# Fitting a helical minibinder to DNA-3-methyladenine glycosylase II

A surface that mixes positive charges, nonpolar side chains and exposed loop backbone poses a chemical problem: a binder must cover it while compensating the polar groups for the water they lose. The target here, DNA-3-methyladenine glycosylase II from Alphaproteobacteria, presents such a site.

Target sequence: MSKLFKLTMLQAIDELGKLDSDIKRAIADYGYPSDRMMPPTFETIARIIIGQQISRQVAEALWKRLEEQQLTSAQHIHKLDPDRLMQVGLSRRKSEYIIGIAQAITDASLDLNWLAQQDGKAIQVHLTSYRGVGIWTADNFRLFALQDFDAWPGGDLALQEAMKTLKELPARPTNAEMSYLSQTWSPYRGAGALMLWHLYAKTRRNGQPI

Starting 76-residue minibinder: MLSDEEKEELEKILDMIEDNLYADPVLLIDEIEKEAKKKGVNADEDPKFKKIKEKARKVFEELLKKLEEMREEVKQ

Computed backbone of the complex, before any changes:
Amino acid sequence: MSKLFKLTMLQAIDELGKLDSDIKRAIADYGYPSDRMMPPTFETIARIIIGQQISRQVAEALWKRLEEQQLTSAQHIHKLDPDRLMQVGLSRRKSEYIIGIAQAITDASLDLNWLAQQDGKAIQVHLTSYRGVGIWTADNFRLFALQDFDAWPGGDLALQEAMKTLKELPARPTNAEMSYLSQTWSPYRGAGALMLWHLYAKTRRNGQPI
Amino acid sequence: MLSDEEKEELEKILDMIEDNLYADPVLLIDEIEKEAKKKGVNADEDPKFKKIKEKARKVFEELLKKLEEMREEVKQ
């Protein structure tokens, strides 16, 4: 079974709201997250790598600089010296990661169109074989580029803080507790992550902890 | 002596700091240039904006150098 009816982001979040009344209430109180789905392209992987360890605002600014300098395609990037991307504001590590992905796409050892048709575990295993692509990056690609609304990017502190808020917990859940708490969200755990990030952003905008 | 696990955790922290130290000066310089443009001057020619840009670059270069020293200490 390779393909069924594909839910939109909004439909997946609404289905989750039927499974979890706290999610349904969060939708009513805070609305839906903006649609940040992206195509399954080199640009998308590169943007996710850039976003490692920095704020979304900073990552978006760096991507804009890459766009202005026409450094967003694998064909332009795959032969660059890392220093060229470092001039944009990327660390050497991230520059090397992105060049490595560009090389793999250019030599066809990484075929993103073929990969997009595989199951989620196979996608995760394949992507994490590349230097600089961990599970968080692979699962973000599954969620945002492939609309796998059951992909669960574990180990995310913003998700843990938002779950504490959503469920009115006394302390921030551990990764193990997050796995347990999100168990009943299947097959919409990725939609749950989107709502948790949305809740996190909405409740921290005024500078007050929840 | 630090354990291998402790070294890995410290390297992750140093990686996070490094990612921000590369991004922040570039974005700060962009904002300085935008402000100069609003005032109708070129940031590379106006003495005030040029000086601020040069100081910003120096500060972050020094921080990156200190970060490298910290990485060497973690490796022992």

Nothing here comes from an experiment; the structures and all changes in binding are a model's predictions.

The binder meets the target mainly through its first helix. Each mutant is compared with the reference, the best design up to that point, and every swap is in the binder.

## 1. p.Asp30Tyr and p.Leu64Met

With p.Asp30Tyr and p.Leu64Met, predicted affinity falls sharply. In the reference, Asp30 on the binder's first helix forms a salt bridge with target Arg65, while Leu64 on its second helix has no stable contact with the target. The mutant cannot be placed reliably, so its contacts are unknown. Loss of the charge pair is a plausible cause, though the methionine may contribute.

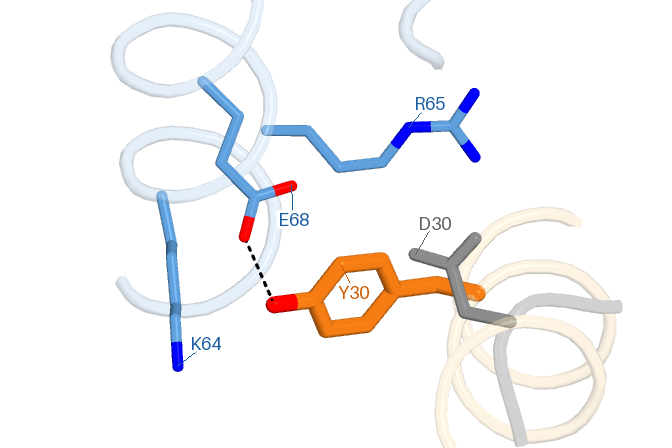
The p.Asp30Tyr site, with the old side chain gray, the new one orange, and target Lys64, Arg65 and Glu68 blue. Throughout, dashed lines are the polar contacts of just the one model drawn; the text counts only contacts that most of the models share.

## 2. p.Pro25Arg and p.Leu67Val

With p.Pro25Arg and p.Leu67Val, predicted affinity rises sharply. Binder Pro25 has no lasting contact with the target, whereas the arginine hydrogen-bonds to the backbone of target Met86. Removing proline may also steady the first helix by restoring a backbone NH. Position 67, on the second helix, stays out of the interface. The contacts point to the arginine, but the swaps are not tested separately. Both enter the reference.

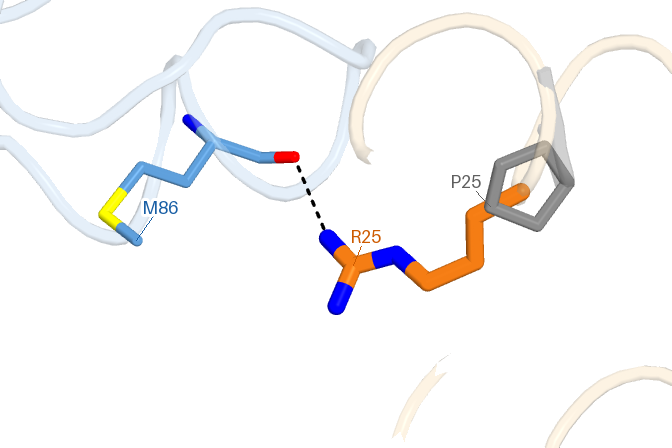
The p.Pro25Arg swap beside target Met86.

## 3. p.Asp15Asn and p.Val26Gly

Combining p.Asp15Asn with p.Val26Gly makes predicted affinity fall. Binder Asn15 hydrogen-bonds to target Arg93 but, being neutral, gives up the aspartate's salt bridge. Binder Val26 nestles against target Arg65, Val88 and Gly89, which glycine only grazes. Lost charge, lost packing or glycine's greater flexibility could each be responsible.

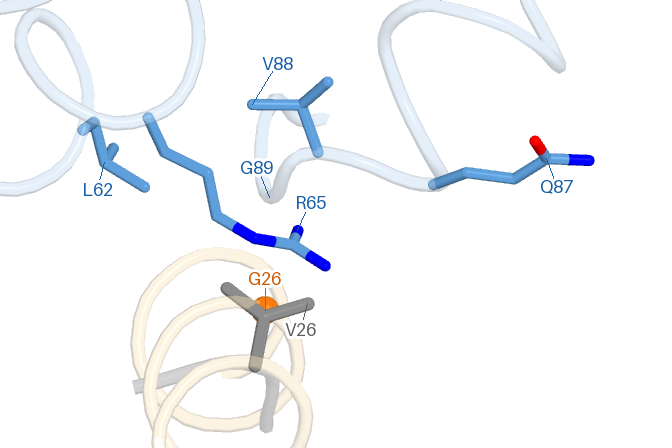
The p.Val26Gly swap among target Leu62, Arg65, Gln87, Val88 and Gly89.

## 4. p.Asp19Glu and p.Asn20Leu

This mutant carries p.Asp19Glu and p.Asn20Leu, and its predicted affinity falls. The longer acid at binder position 19 keeps the hydrogen bond to target Ser91 and the salt bridges to Arg93 and Lys94. Binder Asn20, however, hydrogen-bonds to the backbone of target Gln53 and rests against Ile54. Leucine's side chain cannot make that bond and scarcely meets Ile54, making it the likelier cause.

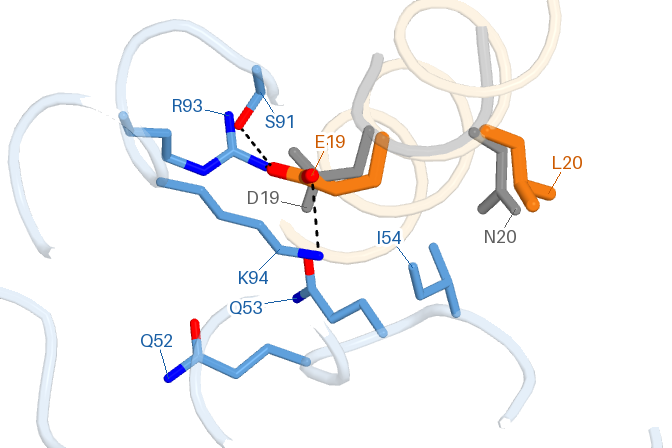
The p.Asp19Glu and p.Asn20Leu swaps with target Gln53, Ile54, Ser91, Arg93 and Lys94.

## 5. p.Met16Gly and p.Lys75Arg

This mutant carries p.Met16Gly and p.Lys75Arg, and its predicted affinity rises. Binder Met16 lies against target Gln53 and hydrogen-bonds to it through the main chain. Glycine makes little contact, but the backbone of binder Lys12 now bonds to Gln53. Removing bulk may let the glutamine settle differently against the helix. Position 75 makes no persistent target contact before or after, although its swap could still matter. Both swaps are carried forward.

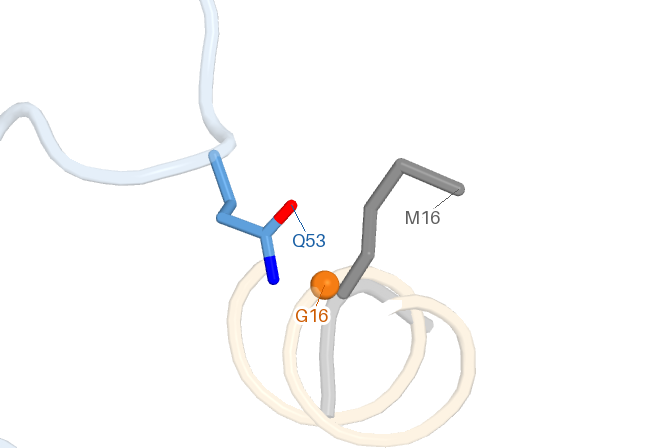
The p.Met16Gly swap next to target Gln53.

## 6. p.Asp15Asn and p.Val26Gly

When p.Asp15Asn and p.Val26Gly are applied to the updated reference, predicted affinity falls again. The salt bridge from binder position 15 to target Arg93 disappears, as does most packing at position 26. Binder Leu27 now leans on target Leu62, and binder Asp30 on target Arg65, but these gains apparently do not cover the losses.

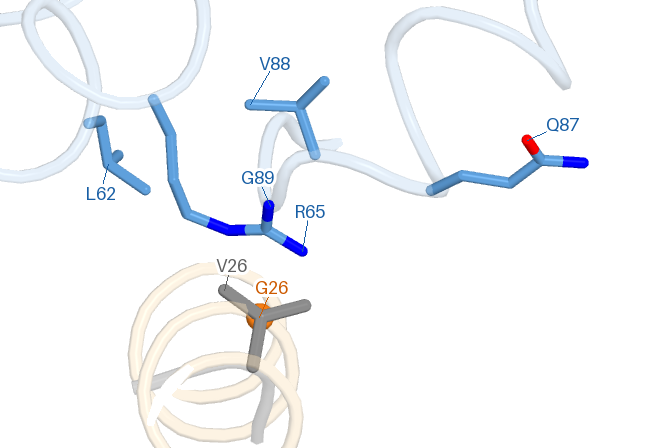
The p.Val26Gly site with target Leu62, Arg65, Gln87, Val88 and Gly89.

## 7. p.Asp15Asn and p.Asp30Tyr

After p.Asp15Asn and p.Asp30Tyr, predicted affinity falls. Each swap removes a salt bridge, to target Arg93 and Arg65 respectively. Binder Asn15 still holds its arginine through hydrogen bonds and packing, whereas Tyr30 only brushes its own. Together with mutant 1, this suggests that an aromatic ring is a poor substitute for the acid at position 30.

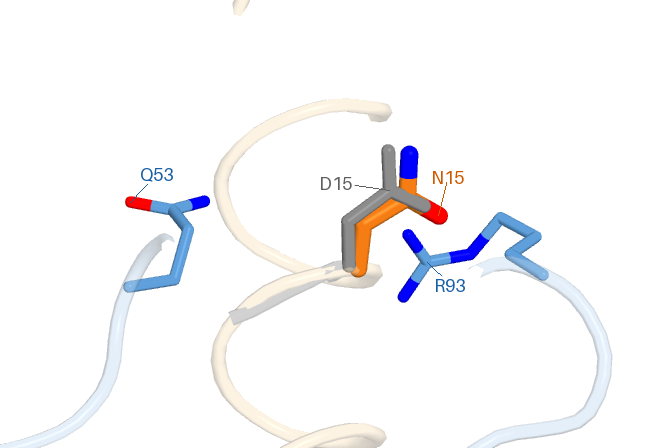
The p.Asp15Asn swap with target Gln53 and Arg93.

## 8. p.Asn20Met and p.Val26Leu

Pairing p.Asn20Met with p.Val26Leu brings a large fall in predicted affinity. No dependable bound arrangement emerges, so new contacts cannot explain the result. Methionine lacks the amide that bonds to the backbone of target Gln53, and leucine may be too large for the valine's seat beside target Val88 and Gly89. Both explanations are conjecture.

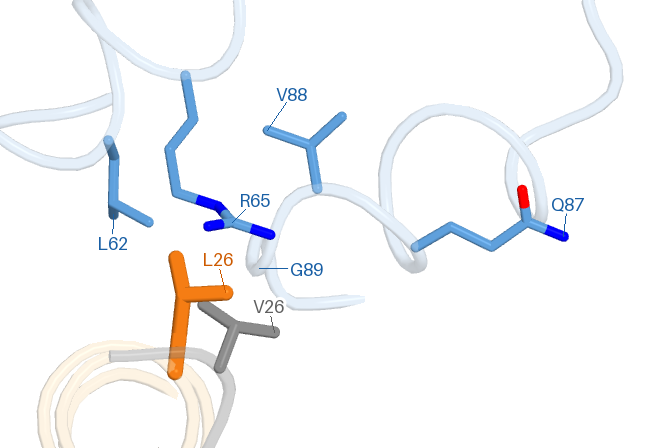
The p.Val26Leu swap with target Leu62, Arg65, Gln87, Val88 and Gly89.

## 9. p.Glu18Asp and p.Leu27Val

The swaps are p.Glu18Asp and p.Leu27Val, and predicted affinity falls. In the reference, binder Glu18 forms a salt bridge with target Arg93, and binder Leu27 sits against target Ala61. The aspartate loses the bridge and merely skims target Ser91, while the valine hardly reaches Ala61. Both swaps preserve chemical character but remove a carbon, so reach probably matters at one or both positions.

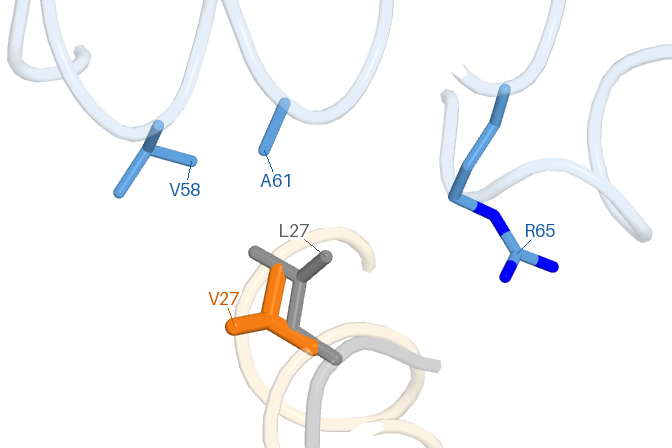
The p.Leu27Val swap with target Val58, Ala61 and Arg65.

## 10. p.Asp15Asn and p.Lys39His

With p.Asp15Asn and p.Lys39His, predicted affinity holds about level. Binder Asn15 again exchanges the salt bridge to target Arg93 for a hydrogen bond, keeping its backbone bond and packing. Binder position 39 has no regular partner on the target. The charge at position 15 thus seems dispensable, which shifts suspicion to the accompanying swaps in mutants 3, 6 and 7. The reference is retained.

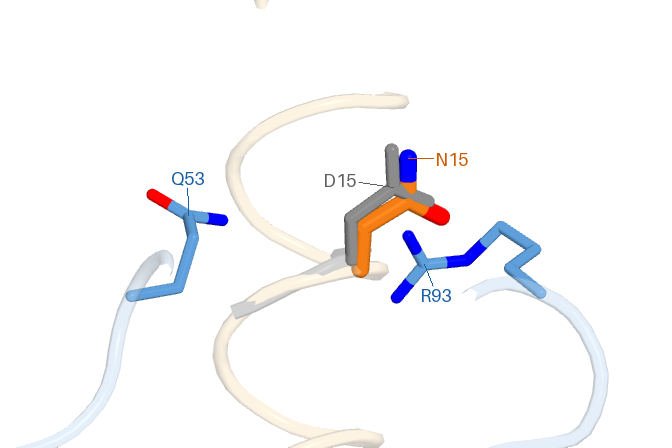
The p.Asp15Asn site alongside target Gln53 and Arg93.

## 11. p.Asp19Ala and p.Asn20Arg

On introducing p.Asp19Ala and p.Asn20Arg, predicted affinity falls steeply. Alanine forfeits the hydrogen bond to target Ser91 and the salt bridges to Arg93 and Lys94. Binder Arg20 lies against target Val58 instead of bonding to the Gln53 backbone. Binder Asp15 also loses its backbone bond and packing with target Arg93, and binder Arg75 comes near that like charge. Shifting the binder toward positive charge probably suits this basic patch poorly.

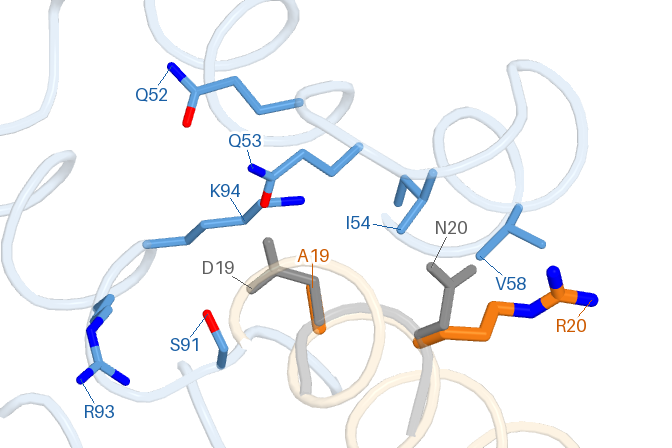
The p.Asp19Ala and p.Asn20Arg swaps with target Gln53, Ile54, Val58, Ser91, Arg93 and Lys94.

## 12. p.Asp15Asn and p.Tyr22Ser

Together, p.Asp15Asn and p.Tyr22Ser leave predicted affinity essentially unchanged. Binder Asn15 behaves as before. Binder Tyr22 covers target Met86, Leu90 and Ser91, while serine keeps only the Ser91 contact. Either the ring contributes less than its footprint suggests, or new packing of binder Glu18 against Ser91 compensates. Neither swap is kept.

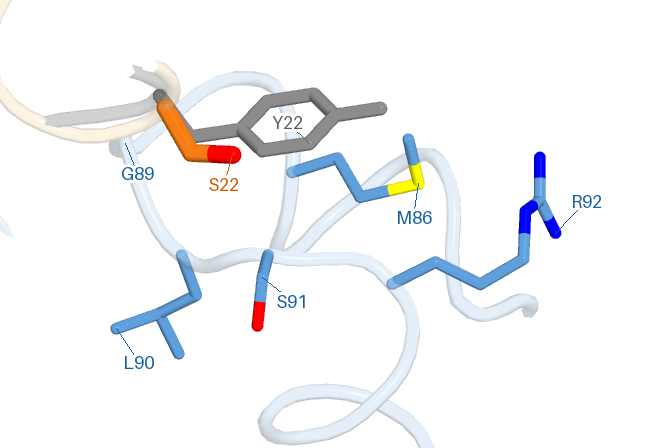
The p.Tyr22Ser swap with target Met86, Gly89, Leu90, Ser91 and Arg92.

## 13. p.Asn20Ser and p.Leu27Glu

For p.Asn20Ser with p.Leu27Glu, predicted affinity falls a long way. Serine is polar but apparently too short to replace the asparagine's bond to the target Gln53 backbone. Glutamate abandons the leucine's packing against target Ala61 and makes only glancing contact with Arg65, without a salt bridge. Binder Lys12 also loses its bond to target Gln53.

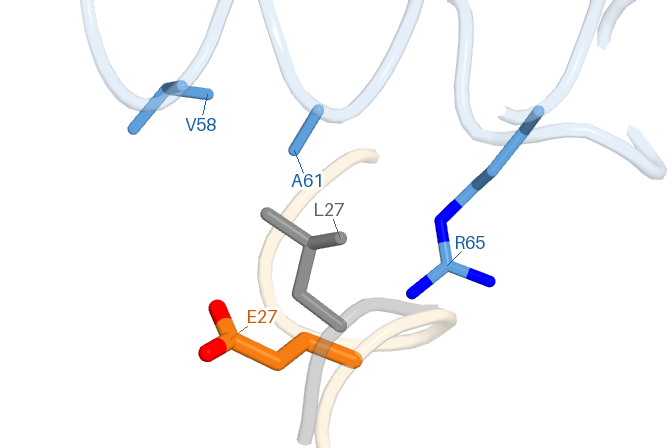
The p.Leu27Glu swap with target Val58, Ala61 and Arg65.

## 14. p.Leu27Lys and p.Asp30Gln

Given p.Leu27Lys and p.Asp30Gln, predicted affinity falls. The packing against target Ala61 and the salt bridge to target Arg65 both go, leaving a cation and a neutral amide in faint contact with the arginine. The disturbance seems to travel along the helix: binder Lys12 and Asn20 lose their hydrogen bonds to target Gln53, and binder Asp15 loses its backbone bond to target Arg93.

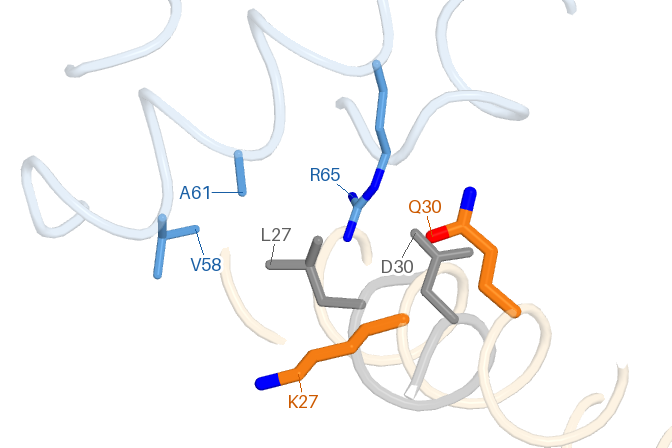
The p.Leu27Lys and p.Asp30Gln swaps with target Val58, Ala61 and Arg65.

## 15. p.Gly16Lys and p.Asp30Trp

Once p.Gly16Lys and p.Asp30Trp are in place, predicted affinity falls sharply. Lysine, like glycine, hardly engages target Gln53, and the bond from binder Lys12 is lost. Tryptophan trades the salt bridge with target Arg65 for packing against Ala61. Binder Val26 gains contact with target Leu62, but binder Ala23 loses both its packing there and its main-chain hydrogen bond with target Gly89. The added bulk may unseat the helix.

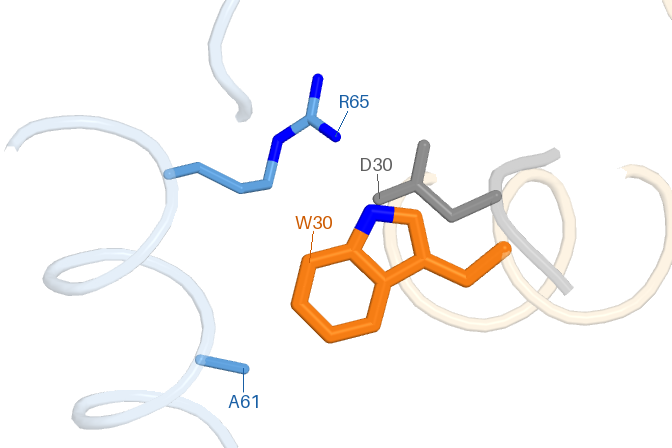
The p.Asp30Trp swap with target Ala61 and Arg65.

## What the target asks of a binder

The best design overall is mutant 5, which carries p.Met16Gly, p.Pro25Arg, p.Leu67Val and p.Lys75Arg. Its predicted affinity is far above that of the start, and its interface is modelled with confidence.

Final sequence: MLSDEEKEELEKILDGIEDNLYADRVLLIDEIEKEAKKKGVNADEDPKFKKIKEKARKVFEELLKKVEEMREEVRQ

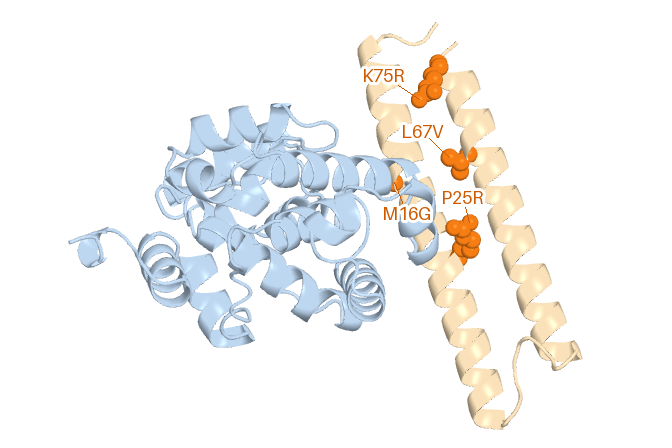
The whole final complex, with the target pale blue, the binder pale orange, and side chains that differ from the start as orange spheres.

The predictions favor a helix with acids on either side of a compact nonpolar centre. Binder Glu18 and Asp19 meet the target's Arg93 and Lys94 patch, and binder Asp30 pairs with target Arg65. Between them, binder Ala23, Val26 and Leu27 fit the surface around target Ala61, Leu62, Val88 and Gly89. Exposed target backbone is met by the binder's Asn20 amide and Arg25 side chain, and a small residue seems preferred at position 16. The charge at position 15 and the ring at position 22 appear optional.

Because the swaps come in pairs, these assignments remain inferences. On that basis, the predictions disfavor replacing Asn20, removing the acid at position 19 or 30, putting glycine or leucine at position 26, and making position 27 shorter or charged.